Reshaping a minibinder for a bacterial condensation domain-containing protein

The target is a bacterial condensation domain-containing protein, with this sequence: MVLRSVSPSADIGSLRMWHVTLTVSGESQPIDHVRQALERLSHAHPFLLEARYGNDRAELRYWEEAEGMDAAVAIASAMWGTNERSSRLPGWDVVGLQVLDRQTYLLHEPLRVLPPEGRIAPF

The starting binder has this sequence: MKEIFRDTLSDSFKVGDLKVKAELTLTVYDDEDSDELKVEQVFKVDLENEDGSATVYSEMTLYVPKGEDAEEEIQDIAAFGERFFNNFINR

Every structure here, and the effect of every mutation, comes from computation rather than measurement.

With tyrosine in place of Asn87, in its helix, does the binder hold the target more tightly or less? Less tightly, by prediction. The asparagine forms a hydrogen bond with the target's Glu65, and with tyrosine the binder can no longer be placed reliably on the target. Tyrosine can form hydrogen bonds too, but its hydroxyl lies beyond a bulky ring, probably too far out to stand in for a short amide. We keep the starting design.

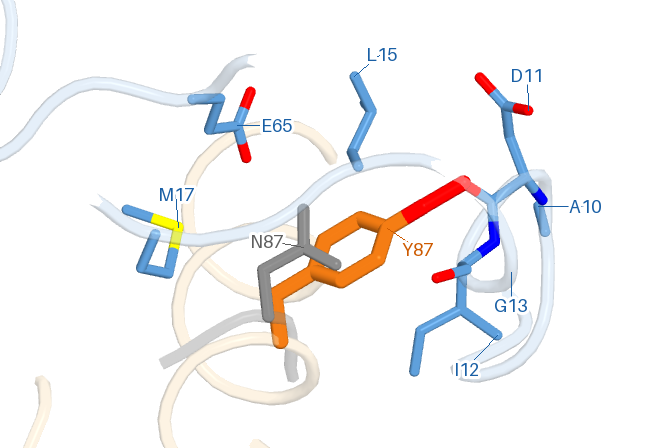
Tyrosine (orange) in place of the binder's Asn87 (gray), with target residues including Ile12, Leu15 and Glu65 in blue. In every panel, a dashed line is a polar contact in that particular model; the text goes by what most predictions agree on, which may be fewer bonds.

Is it true that tyrosine in place of Phe80, in the same helix, would leave binding unaffected? Yes, predicted binding is essentially the same. Both rings rest against the target's Pro46. Tyrosine also reaches the neighboring Phe47, while a salt bridge between the binder's Glu59 and the target's Arg119 disappears. The gain and loss may offset each other, and phenylalanine stays.

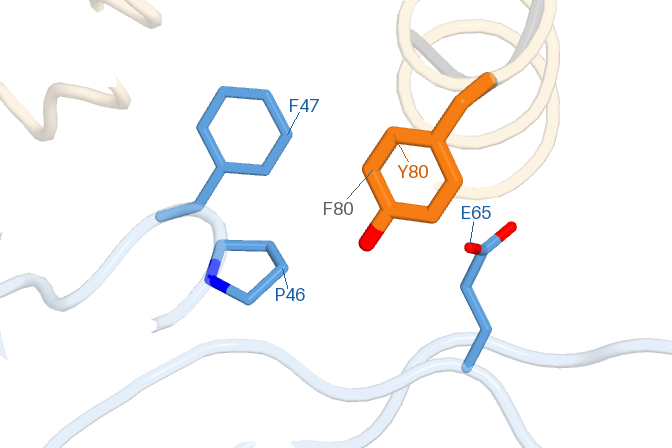
Tyrosine in place of the binder's Phe80, beside the target's Pro46, Phe47 and Glu65.

With tryptophan in place of Glu71, also in the binder's helix, is binding increased, decreased or unchanged? It is predicted to be about unchanged. The glutamate only grazes the target's Val2 and Leu3, and tryptophan finds no lasting partner, while the binder's Val28 loses touch with the target's Met1. A large ring presumably offers little without a surface to settle on, so Glu71 remains.

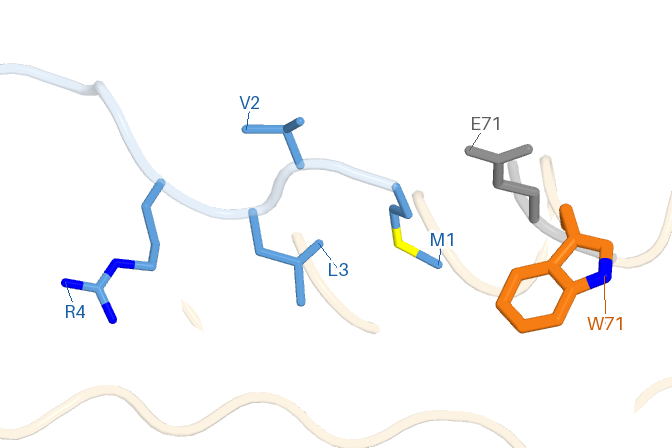
Tryptophan in place of the binder's Glu71, near the target's Met1, Val2 and Leu3.

Would a variant with leucine in place of Ser58, on the binder's fourth strand, bind better or worse than the best design so far? The prediction is worse. Serine fits against the target's Phe47, Leu48 and Leu49, whereas the leucine variant has no dependable bound arrangement. Those greasy neighbors might seem to invite leucine, but there may be room only for something small. Serine is retained.

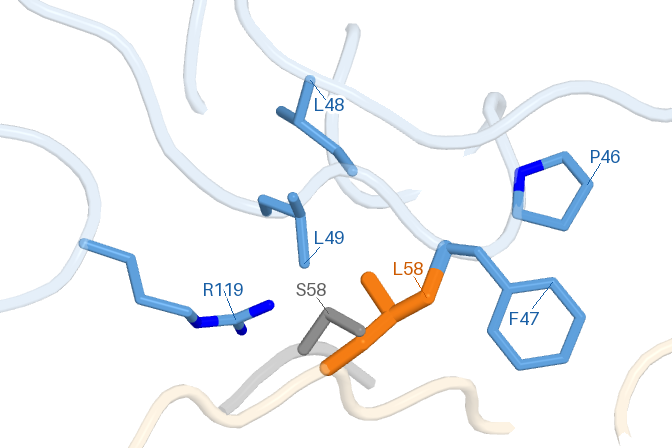
Leucine in place of the binder's Ser58, with the target's Phe47, Leu48 and Leu49.

Can the binder take leucine in place of Phe88, near the end of its helix, with no effect? No, binding is expected to drop. Phenylalanine nestles against the target's Met17, Trp63 and Arg102, and its backbone forms a hydrogen bond to that arginine. With leucine, the binder's position becomes uncertain. Leucine is hydrophobic too, but probably cannot cover what a broad, flat ring covers. The mutation is dropped.

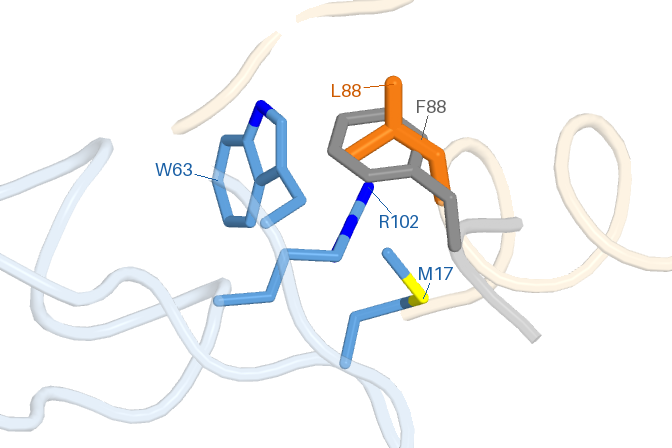
Leucine in place of the binder's Phe88, with the target's Met17, Trp63 and Arg102.

How would you classify glutamate in place of Ala54, on the binder's fourth strand: binding up, down or unchanged? Predicted binding goes up. Alanine touches only the target's Leu111. Glutamate keeps that contact, forms a salt bridge with the target's Arg61, and lies against its Arg112, accepting a hydrogen bond from that residue's backbone. A longer, negative side chain appears to suit this positive patch. Elsewhere, the binder's Leu47 meets the target's Leu106, while the binder's Phe43 and Arg91 part from the target's Trp63 and Arg16, respectively. This variant becomes the best design so far.

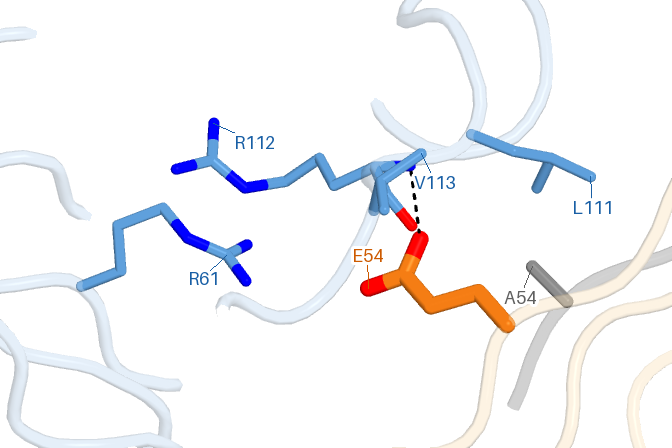
Glutamate in place of the binder's Ala54, with the target's Arg61, Leu111 and Arg112.

Now that the binder carries Glu54, is leucine in place of Phe88 better or worse? Far worse, by prediction. Phenylalanine still sits against the target's Met17, Trp63 and Arg102, and replacing it again leaves no trustworthy complex. The gain on the strand does not seem to make this ring dispensable, and we keep it.

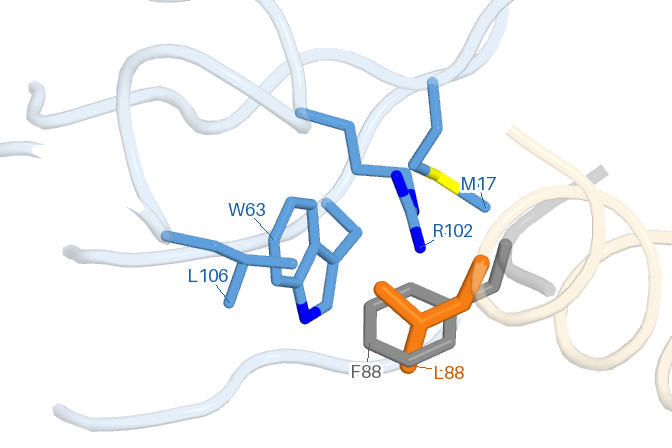
Leucine in place of the binder's Phe88, with the target's Met17, Trp63, Arg102 and Leu106.

Is it true that histidine in place of Arg83, in the binder's helix, makes no difference? No, computed binding falls. In the best design so far, this arginine forms a salt bridge with the target's Glu65. Histidine manages a hydrogen bond to the same partner, but it is shorter and mostly neutral, so the lost charge pairing is the likely cost. Arginine stays.

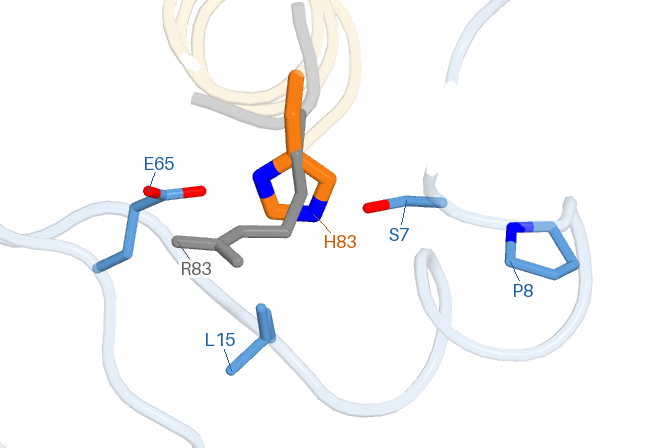
Histidine in place of the binder's Arg83, with the target's Pro8, Leu15 and Glu65.

Does aspartate in place of Val15, on the binder's first strand, raise binding, lower it or leave it alone? It lowers predicted binding sharply. Valine lies against the target's Leu106 and Leu107, and with aspartate no convincing bound structure emerges. A carboxylate pressed against leucines would give up water without gaining a polar partner, which plausibly explains the result. We keep valine.

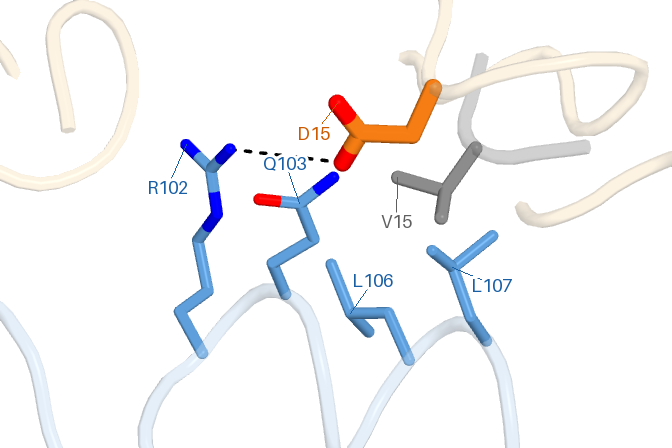
Aspartate in place of the binder's Val15, facing the target's Gln103, Leu106 and Leu107.

Does methionine in place of Phe84, in the binder's helix, strengthen or weaken its hold on the target? Neither, as predicted binding looks about equal. Phenylalanine touches the target's Met17, Phe47, Trp63 and Glu65, and methionine keeps only Phe47 and Glu65. The binder's strands also trade contacts, gaining some with the target's Leu48 and Leu111 and losing some with its Phe47 and Leu106. This repacking may make up for the missing ring, but the mutation is not carried forward.

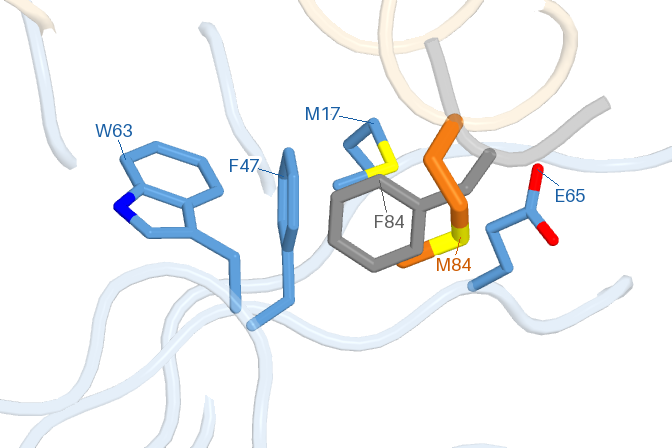
Methionine in place of the binder's Phe84, with the target's Met17, Phe47, Trp63 and Glu65.

Would tyrosine in place of Arg83, in the binder's helix, leave binding as it is? No, a large drop is predicted. The arginine's salt bridge to the target's Glu65 is no longer possible, and where the binder sits becomes unclear. As with histidine, the missing positive charge probably matters, and the larger ring may also be harder to accommodate. Arginine stays again.

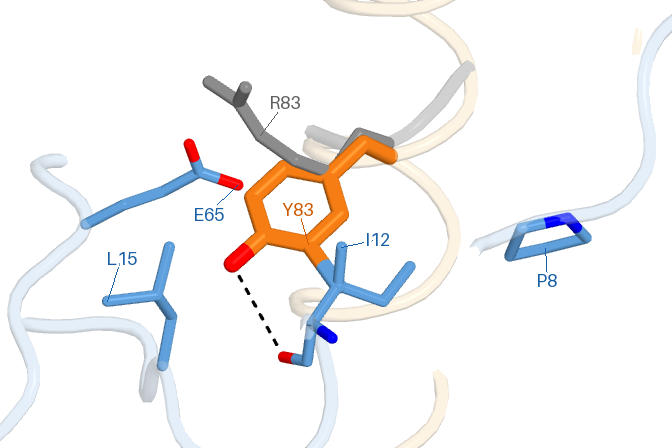
Tyrosine in place of the binder's Arg83, with the target's Ile12, Leu15 and Glu65.

Is binding increased, decreased or unchanged by leucine in place of Glu71 in the binder's helix? The computed result is essentially unchanged. Glutamate merely brushes the target's first three residues, while leucine settles against its Met1. Elsewhere, the binder's Met60 gains contact with the target's Phe47, but links to the target's Arg119 and His43 are lost. Together with the tryptophan trial, this suggests a position that contributes little, and it remains glutamate.

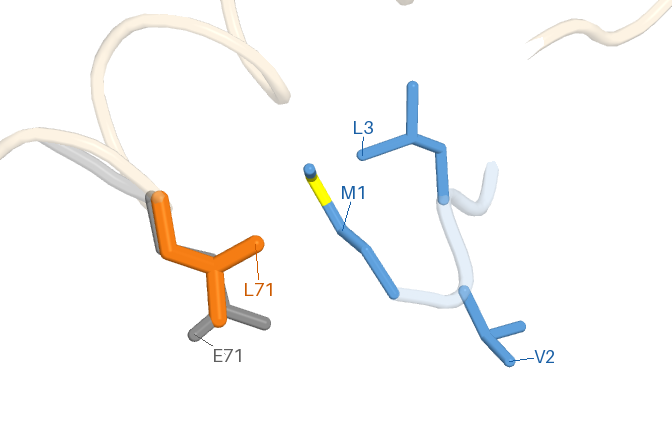
Leucine in place of the binder's Glu71, near the target's Met1, Val2 and Leu3.

Is the binder better or worse off with tyrosine in place of Phe5, on its first strand? Neither, according to the prediction. Both rings lean on the target's Met1 and Leu3, so the added hydroxyl seems to be tolerated. The binder's Glu71 and Arg91 pick up hydrogen bonds to the target's backbone, and its Tyr57 leaves the target's Arg119, with no clear net benefit. Phenylalanine is kept.

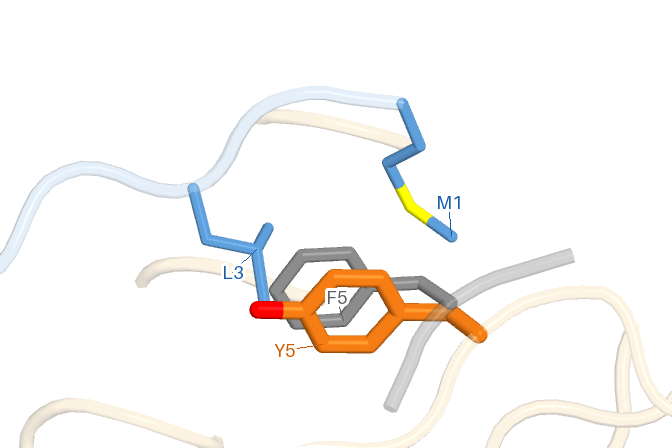
Tyrosine in place of the binder's Phe5, beside the target's Met1 and Leu3.

Is it true that glutamine in place of Val56, on the binder's fourth strand, would leave binding unaffected? No, binding is predicted to rise. Valine scarcely reaches the target's Leu49 and Arg61. Glutamine lies against Leu49 and forms a hydrogen bond with the target's Trp63, so its extra length and polar tip probably both help. Along the strand, the binder's Glu59 gains a backbone-to-backbone hydrogen bond with the target's Phe47, while one between the binder's Thr61 and the target's His43 is lost. Gln56 joins Glu54 in the best design so far.

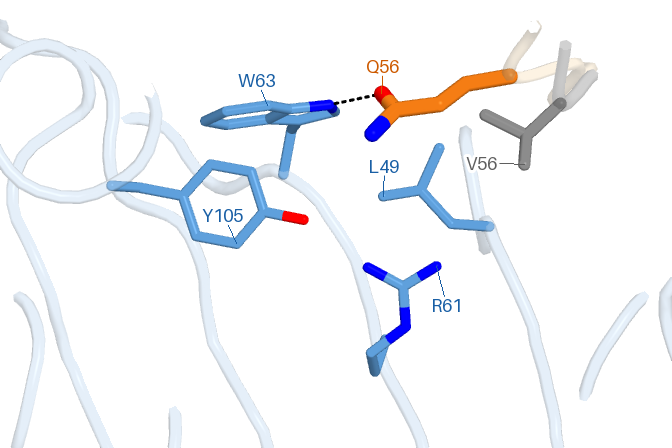
Glutamine in place of the binder's Val56, with the target's Leu49, Arg61 and Trp63.

What about aspartate in place of Arg91, at the binder's tail: stronger binding, weaker or the same? About the same, by prediction. Arginine lies against the target's Arg16, bringing two positive charges together. Aspartate turns that into a salt bridge, touches the target's Met17 and Arg102, and forms a hydrogen bond to the Met17 backbone. These contacts look favorable and do not explain the flat result. The mutation is left behind.

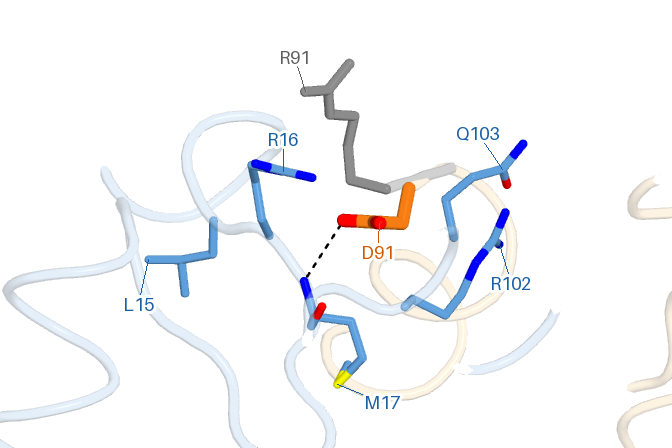
Aspartate in place of the binder's Arg91, with the target's Arg16, Met17 and Arg102.

With asparagine in place of Met60, on its fourth strand, does the binder grip the target more or less firmly than the best design so far? More firmly, the prediction says. Both side chains rest on the target's Pro46 and Phe47, so the contacts offer no explanation. A shorter side chain might let the strand sit more comfortably, but that is conjecture. Asn60 is carried forward with Glu54 and Gln56.

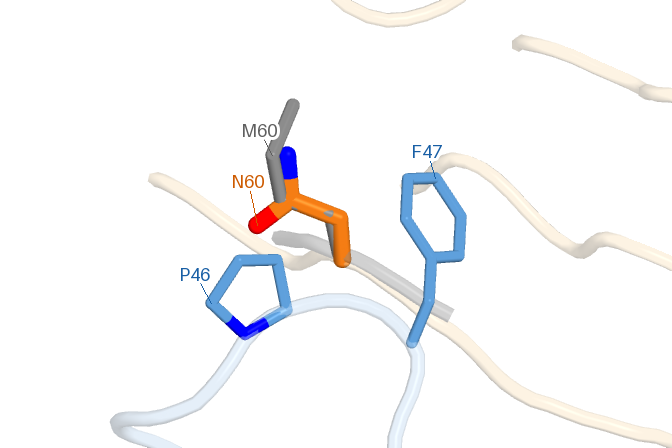
Asparagine in place of the binder's Met60, beside the target's Pro46 and Phe47.

Would valine in place of Ile74, in the binder's helix, leave binding unaffected? Yes, modelled binding hardly moves. Isoleucine touches the target's Met1, and valine touches both Met1 and Leu3. Either branched hydrophobic side chain seems adequate here, and isoleucine stays.

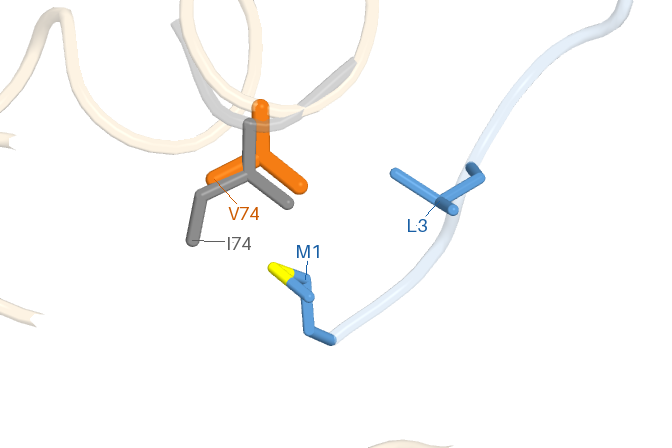
Valine in place of the binder's Ile74, beside the target's Met1 and Leu3.

The best design overall has glutamate in place of Ala54, glutamine in place of Val56 and asparagine in place of Met60, all on the fourth strand. It is predicted to bind far better than the starting design, and its interface is modelled with confidence.

Its sequence is: MKEIFRDTLSDSFKVGDLKVKAELTLTVYDDEDSDELKVEQVFKVDLENEDGSETQYSENTLYVPKGEDAEEEIQDIAAFGERFFNNFINR

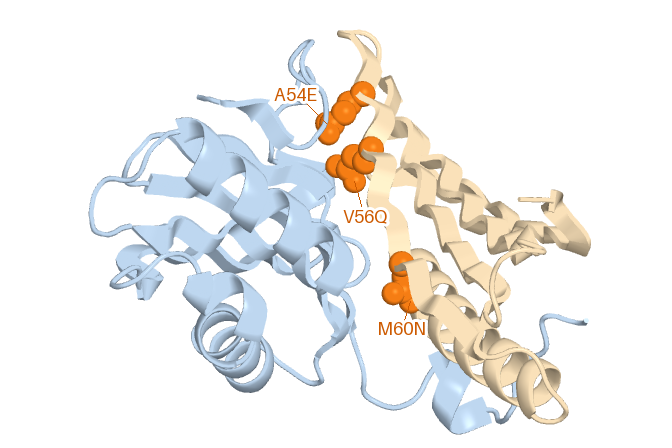
The whole final complex, with the target in pale blue, the binder in pale orange and the binder's Glu54, Gln56 and Asn60 side chains as orange spheres.

So what does this target want from a binder? Along the binder's fourth strand, the predictions favor side chains that reach polar partners: glutamate at 54 for the target's patch around Arg61 and Arg112, and glutamine at 56 for its Trp63. In the final complex, Glu54 keeps its hydrogen bond to the target's backbone, though the salt bridge is no longer seen. The same strand does better with a small serine than with leucine at 58, and with asparagine than with methionine at 60.

Elsewhere on the binder, the predictions favor an aromatic ring at 88 against the target's Met17, Trp63 and Arg102, a positive arginine at 83 and a compact asparagine at 87 for its Glu65, and a hydrophobic valine at 15 against its Leu106 and Leu107. Binder positions 5, 71, 74, 80, 84 and 91 accept the replacements tried without clear gain. The predictions argue against putting a negative charge at 15, adding bulk at 58 or 87, exchanging the charge at 83 for a ring, and trading the ring at 88 for leucine.